# A helical minibinder against chorismate mutase

Target, chorismate mutase from a Gemmatimonadota bacterium: MVGRMSADPLPDSTAGAQERLEELRERIIAVDDEIIQLIGERQDLVLEIGRIKESLGLPILDPTREARVVRRVAERSRALGVDEELTRDVIWRIISSARQTQSQRSSSEPPPKPTEPSPEP

Starting binder, 63 residues: SDKKEAILNDLLENADEYADYYGMDTESLKERIRSDFAGLDDDEEVELYAEALENAKRELRQQ

Structure prediction before any mutation:
């Protein structure tokens, strides 16, 4: 199917309209589940990146990368016809959460000098 | 160009506020900001760069 969505004719009856609404609401719930899964996957990646940065002595805050992430989200939203103001707010919130999670993990962990995993000899 | 230069000067004037957050010395951060700006191509990236620093600073003040 070309195009984003093929619109079906509106139902002629109230019962048909109600049935269609319920179907669309179920599809929205499934989309919401996918959104949550992707946010979780992103959070896992950010935590792994944070652990690597810590081992390399790199700072958590990277304003160039943050700017490029937000710019790319705006470009993709524009290309897909998605509300740019919405996606900008969402991605800034996600970036803010990532910074805070990485910072809390670093400050609340005990120093693990003797417990750091050693590579096998 | 005028906007990019004005934003750069403002960030450099306030670099010690950001340096504490980064855990870096101020001179190293100023060099990093100048290097980053050389790679920014348009006013949109410059504004987003400054917004990233401002958002991080705002988060600290809310605690």
């Amino acid at each position: 199917m070309v195009g984003r969505m093929s619109a079906d004719p509106l139902p002629d009856s109230t019962a048909g309209a109600q049935e269609r609404l319920e179907e669309l609401r179920e599809r929205i719930i499934a989309v919401d589940d996918e959104i949550i899964q992707l946010i979780g996957e992103r959070q896992d990646l950010v935590l792994e990146i944070g652990r690597i940065k810590e081992s390399l002595g790199l700072p958590i805050l990277d304003p160039t990368r943050e700017a490029r992430v937000v710019r790319r989200v705006a470009e993709r939203s524009r290309a897909l016809g998605v509300d740019e103001e919405l996606t900008r707010d969402v991605i800034w919130r996600i970036i803010s959460s990532a910074r805070q999670t990485q910072s809390q993990r670093s400050s609340s962990e005990p120093p693990p000098k003797p417990t750091e995993p050693s590579p096998e000899p | 160009s005028d906007k990019k230069e004005a934003i750069l000067n403002d960030l450099l004037e306030n670099a010690d506020e950001y340096a504490d957050y980064y855990g870096m010395d101020t001179e190293s951060l100023k060099e990093r900001i100048r290097s980053d700006f050389a790679g920014l191509d348009d006013d949109e990236e410059v504004e987003l760069y400054a917004e990233a620093l401002e958002n991080a600073k705002r988060e600290l003040r809310q605690q």

The site ran from a target loop, P59 to L61, across a helical stretch, P63 to R71, to a second helical surface, R88 to S103. It mixed nonpolar side chains with several arginines. The binder faced it mainly with its third helix. Each design below was made from the running best, initially the starting binder. All structures and binding outcomes were computational estimates, and none was measured.

## E44→I/L48→V/Y49→W

With E44→I/L48→V/Y49→W, the predicted association deteriorated sharply. In the starting binder, E44 formed a salt bridge with target R71, L48 lay against target A67, V70 and R71, and Y49 covered target P63 and T64. The variant had no reliable pose. Removing a charge while shortening a central nonpolar side chain may have been costly, but the effects could not be separated.

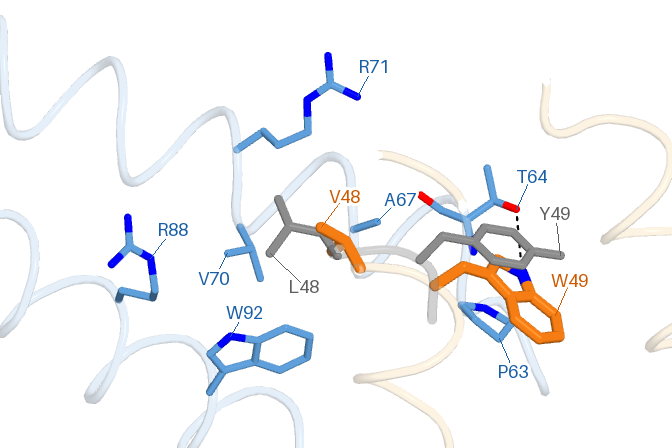
L48→V and Y49→W near target P63, T64, A67, V70 and R71, with old side chains gray, new ones orange and target residues blue. Each close-up shows one of several predicted models, with close polar atoms joined by dashes; the discussion ignores those that don't recur across predictions.

## D36→H

D36→H appeared to impair predicted binding severely. Binder D36 had hydrogen-bonded to target T64, and with histidine the complex could not be modelled confidently. Since this mutation stood alone, it suggested that a small carboxylate suited the threonine far better than a bulkier, largely neutral ring.

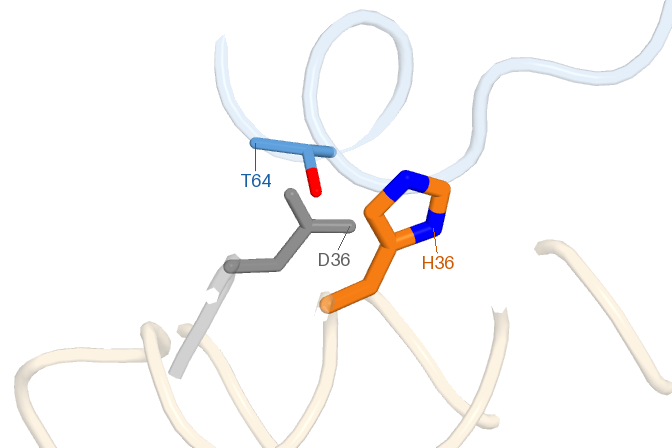
D36→H beside target T64.

## D25→S/D41→E

Relative to the running best, D25→S/D41→E left predicted complex formation about the same. Neither binder loop residue had made a steady contact, and the longer E41 only grazed target R68. Binder Y22 and A56 lost contact with target P63 and L61, respectively, at no evident cost.

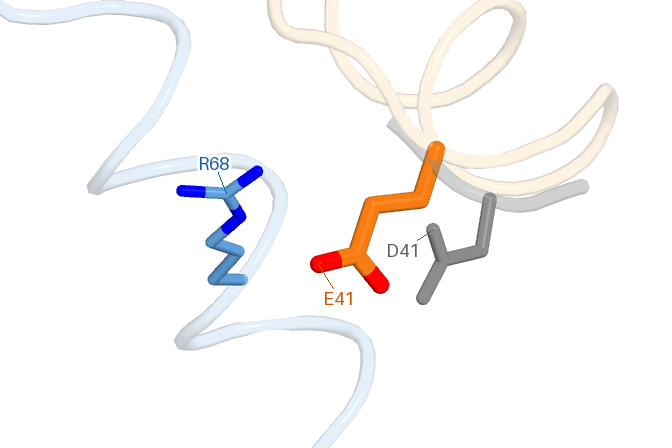
D41→E near target R68.

## R32→A/D36→F/L48→A

R32→A/D36→F/L48→A made the binder a much poorer partner in the prediction. The mutations removed the groups that had formed binder R32's salt bridge with target D62, D36's hydrogen bond and most of L48's nonpolar surface. No dependable pose remained. Given the histidine result, losing D36 might have been enough.

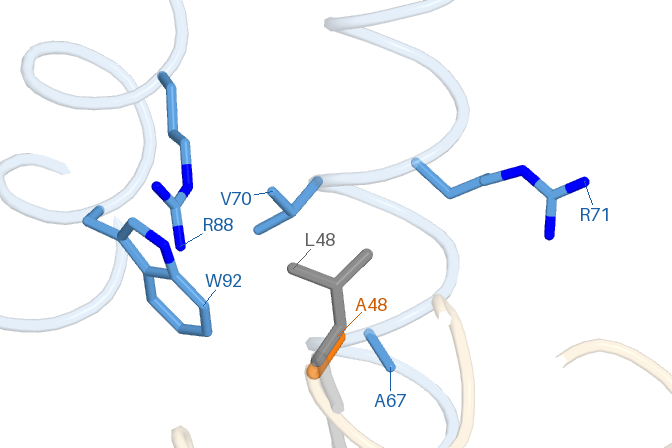
L48→A, laid onto the earlier pose, with target A67, V70 and R71.

## N55→H/E59→V

With N55→H/E59→V, the modelled association weakened. Binder H55 rested on target W92, which asparagine had only brushed, and R32 gained a hydrogen bond to the backbone of target L61, although A56 lost contact with that leucine. Valine could not keep binder E59's hydrogen bond to target S96 or its salt bridge with R99. Those polar losses plausibly outweighed the gains.

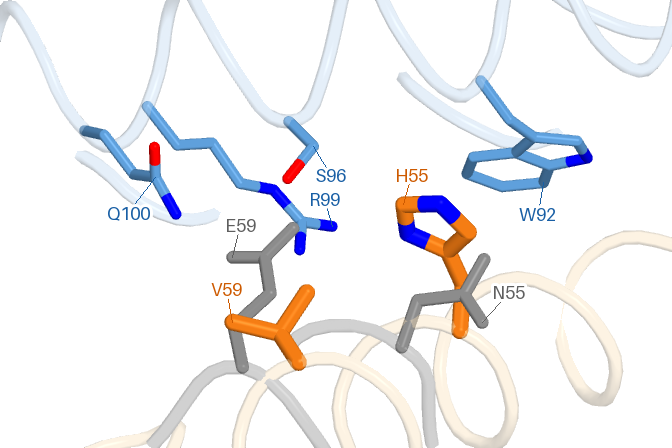
N55→H and E59→V with target W92, S96, R99 and Q100.

## Y49→W/Q63→M

Y49→W/Q63→M was predicted to impair binding. Binder W49 still covered target P63 and T64 and added a hydrogen bond to T64, while binder position 63 stayed without a steady contact. Binder Y22 lost its contact with target P63, but so had it in a neutral design, so the contacts did not explain the decline.

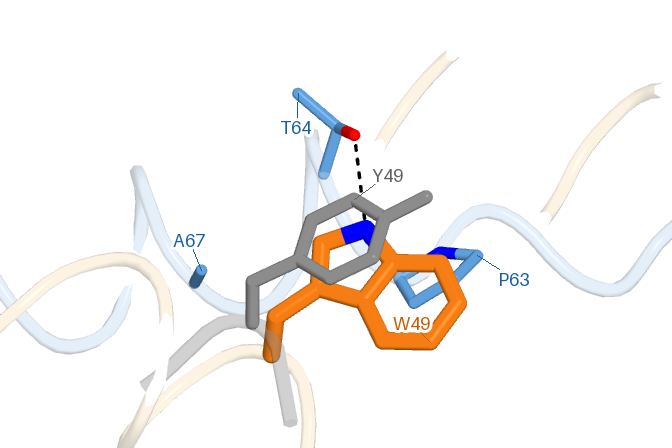
Y49→W with target P63, T64 and A67.

## Y49→F/E51→Q/E59→R

Compared with the running best, Y49→F/E51→Q/E59→R strongly disfavored the computed complex, leaving no trustworthy pose. Binder E51 had paired with target R88 and hydrogen-bonded to W92, and E59 had paired with target R99. Neutralizing one acid and reversing the other's charge probably suited this basic surface poorly. The cost of removing Y49's hydroxyl was unresolved.

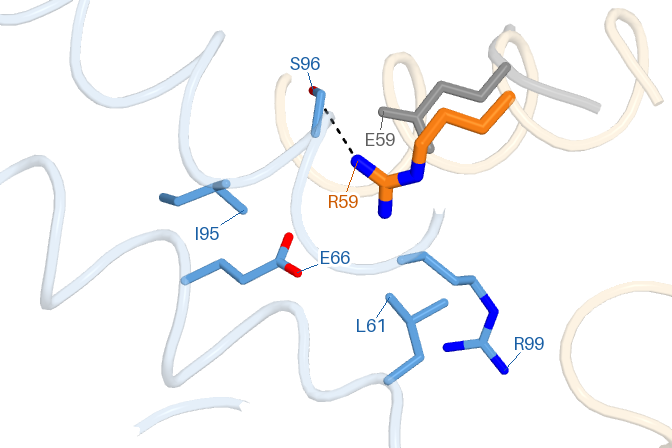
E59→R near target S96 and R99.

## Y22→Q/Y49→M/A52→F

Y22→Q/Y49→M/A52→F made the binder bind far worse in the model, and its placement became uncertain. All three original residues had touched target P63. Binder A52 also sat against target E66 and W92, where a phenyl ring may not have fitted, though the simultaneous loss of both tyrosines prevented a firm assignment.

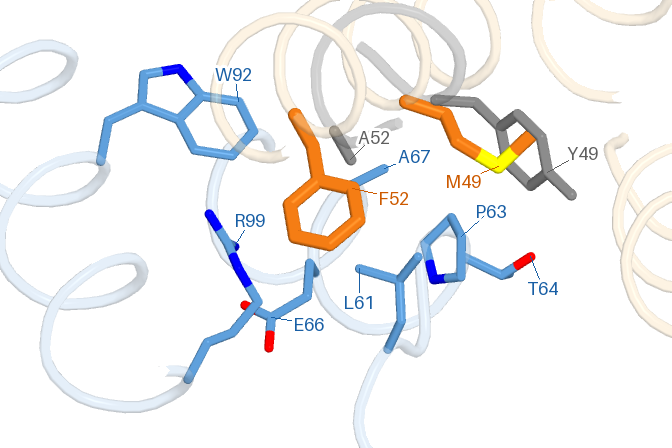
A52→F and Y49→M with target P63, T64, E66 and W92.

## G39→D

With G39→D, the predicted association held about steady. Binder G39 had barely reached target R68. D39 hydrogen-bonded to it through the backbone, while binder A56 lost contact with target L61. The added carboxylate formed no salt bridge, which may explain why it brought no clear benefit.

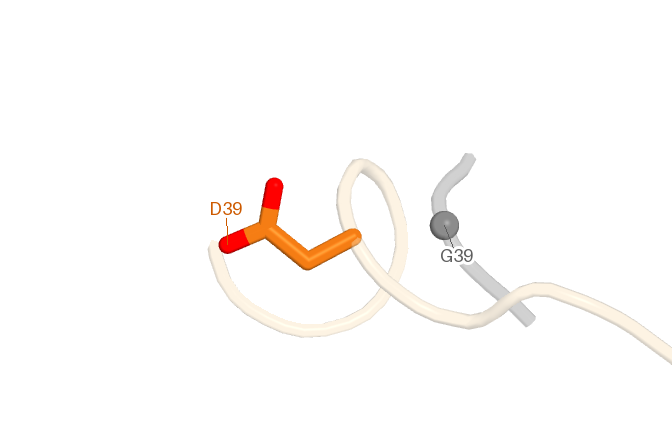
G39→D, with no target residue close enough to be drawn.

## E51→P/E59→R

E51→P/E59→R appeared to damage predicted binding greatly, and no credible pose emerged. The acids that had paired with target R88 and R99 were again both gone. Proline could also have distorted the binder's third helix, and R59 could have repelled target R99.

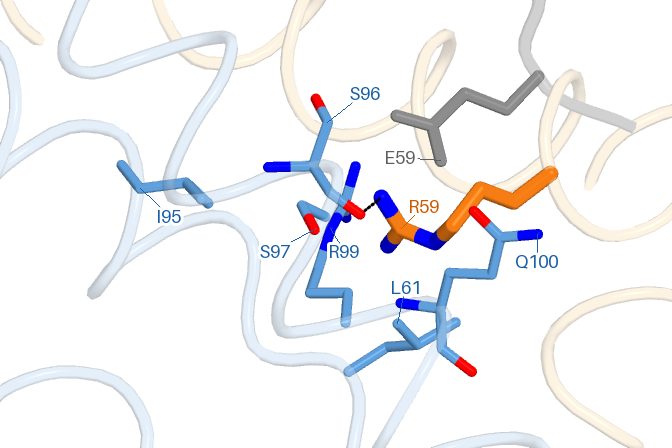
E59→R with target S96, R99 and Q100.

## E59→Y/Q63→Y

Relative to the running best, E59→Y/Q63→Y disfavored complex formation in the model. Binder Y59 lay against target R93 and S96 but gave up the S96 hydrogen bond and R99 salt bridge, and Y63 found no steady partner. Binder N55 gained contact with target W92, while A52 lost target E66. As with valine, packing seemed a poor substitute for the acid.

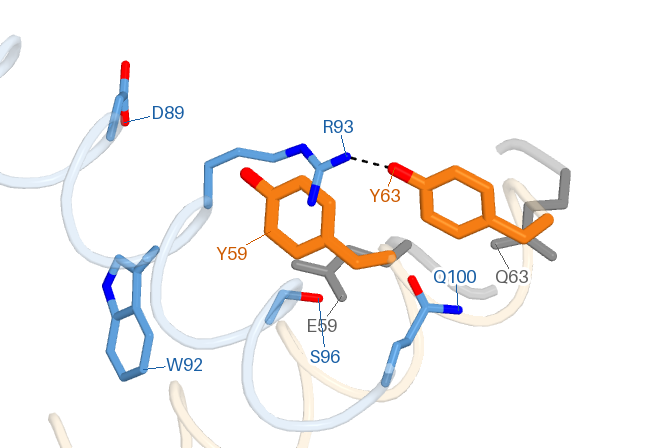
E59→Y and Q63→Y, with the old binder laid onto the new pose, near target R93, S96 and Q100.

## D36→V/L48→I

D36→V/L48→I made the binder much worse at engaging the target in the prediction, with no reliable pose. Binder V36 had no side-chain group able to hydrogen-bond to target T64. Isoleucine kept L48's nonpolar character but changed its branching, and any effect of that was masked by the loss of D36.

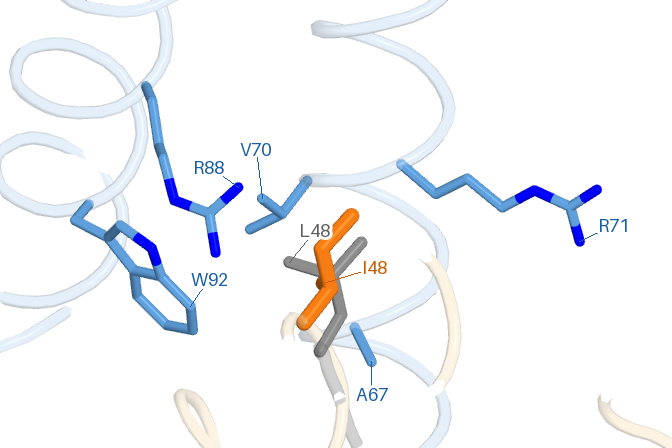
L48→I with target A67, V70 and R71.

## L48→P/Y49→W/A56→M

With L48→P/Y49→W/A56→M, the computed association deteriorated severely, and the binder could not be placed with confidence. Proline replaced the leucine facing target V70 and probably strained the helix. Methionine added bulk where binder A56 had met target L61 and R99, and W49 had already appeared in weaker designs.

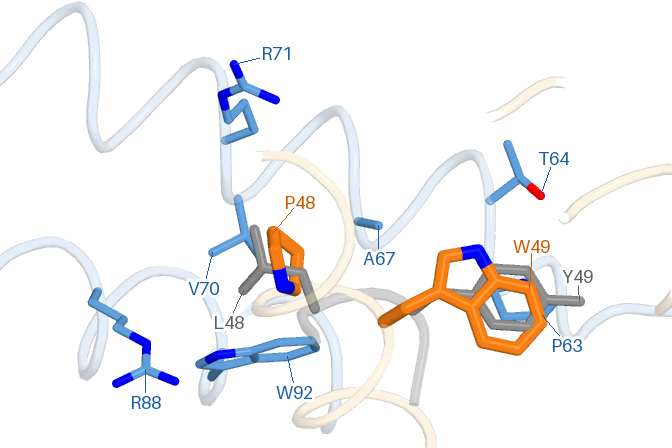
L48→P and Y49→W, laid onto the earlier pose, with target P63, T64, A67, V70 and R71.

## D41→E/L53→M/E59→D

D41→E/L53→M/E59→D was predicted to improve binding. Binder D59 kept the hydrogen bond to target S96 and the salt bridge with R99, and also touched Q100. Binder M53 sat on target P63 as leucine had, and E41 made no steady contact. The shorter acid or the more flexible methionine may have fitted better, but neither was tested alone. This design became the running best.

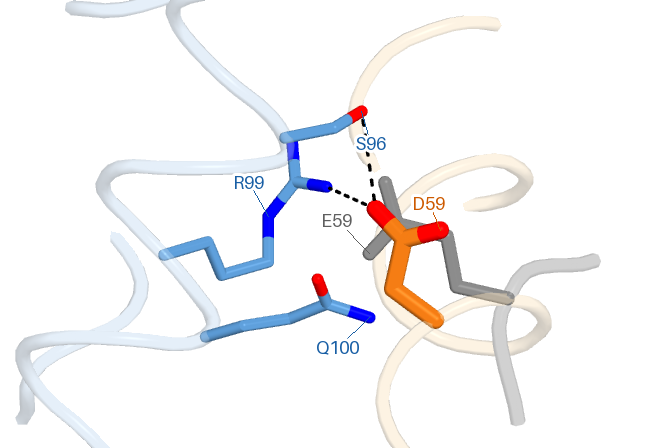
E59→D with target S96, R99 and Q100.

## E45→Q/E51→D/Q62→E

Against the new running best, E45→Q/E51→D/Q62→E disfavored the predicted complex. Binder E45 had formed salt bridges with target R68 and R71, whereas Q45 only lay against R71. Binder D51 still touched target W92 but lost the hydrogen bond to it and the salt bridge with R88. The backbone bond from binder G39 to target R68 also disappeared, as did binder Q62's slight contact with target Q100. Poorer pairing with the arginines was a likely cause.

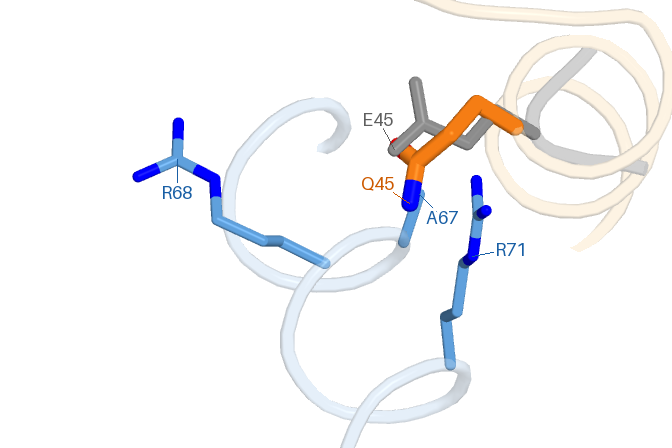
E45→Q with target A67, R68 and R71.

## N55→R

N55→R made the binder bind better in the model. Asparagine had only skimmed target W92 and R99, whereas binder R55 packed against W92. Arginine's long chain and flat, cationic tip suit an indole ring, which probably explained the gain. Binder E51 lost its salt bridge with target R88 and its hydrogen bond to W92, so neither seemed essential here. The mutation was carried forward.

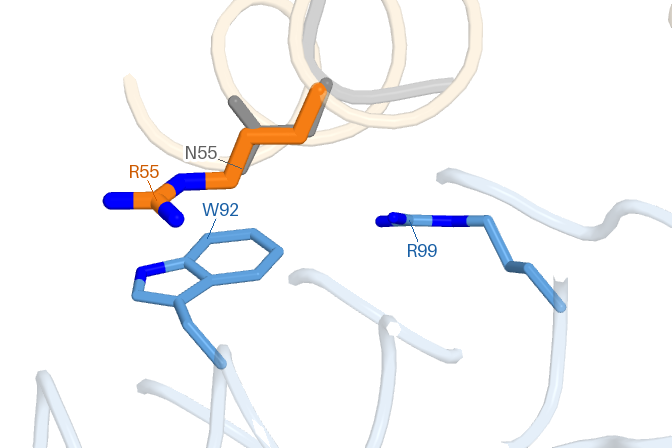
N55→R with target W92 and R99.

## Y22→E/R32→W

With Y22→E/R32→W, the predicted association improved. Binder Y22 had rested on target L61 and P63. E22 instead lay along target P59, I60 and L61 and hydrogen-bonded to the backbone of the latter two. Binder W32 traded the salt bridge with target D62 for packing on P59 and P63. Binder Y18 and L40 gained contact with target L61 and T64, respectively, and E51 recovered target R88. An acid accepting backbone hydrogen bonds and an indole covering prolines seemed to complement this loop, though their shares were unknown. Both mutations were kept.

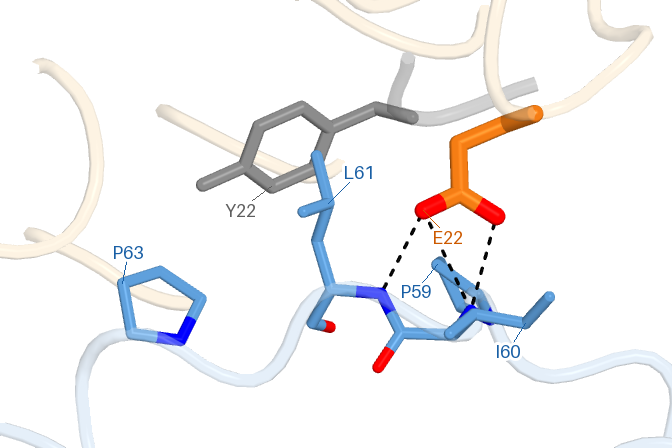
Y22→E with target P59, I60, L61 and P63.

## What the target favored

The best design overall carried Y22→E/R32→W/D41→E/L53→M/N55→R/E59→D. It had a confidently modelled interface and was predicted to bind far better than the starting binder.

Final binder: SDKKEAILNDLLENADEYADYEGMDTESLKEWIRSDFAGLEDDEEVELYAEAMERAKRDLRQQ

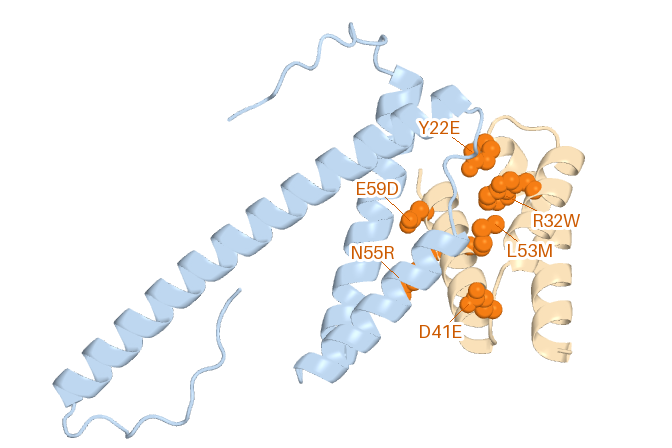
The final complex, with the target pale blue, the binder pale orange and side chains that differ from the start as orange spheres.

The predictions favored a nonpolar center bordered by well-placed acids. Binder L48 met target A67, V70 and R71, while Y49, a small A52 and M53 surrounded target P63. Every design that altered L48, Y49 or A52 fared worse, although always alongside other mutations.

Around that center, the models favored aspartate at binder position 36 for target T64, acids at 42, 44 and 45 for the R68/R71 patch, and an acid at 59 for S96 and R99. Arginine at 55 suited target W92, with E51 alongside. Binder E22 and W32 together suited the target loop's backbone and prolines.

The predictions argued against replacing binder D36, putting an uncharged or basic residue at 59, and, less directly, adding bulk at 52 or proline within the third helix. Mutations at binder positions 25, 39 and 41 showed no clear effect of their own.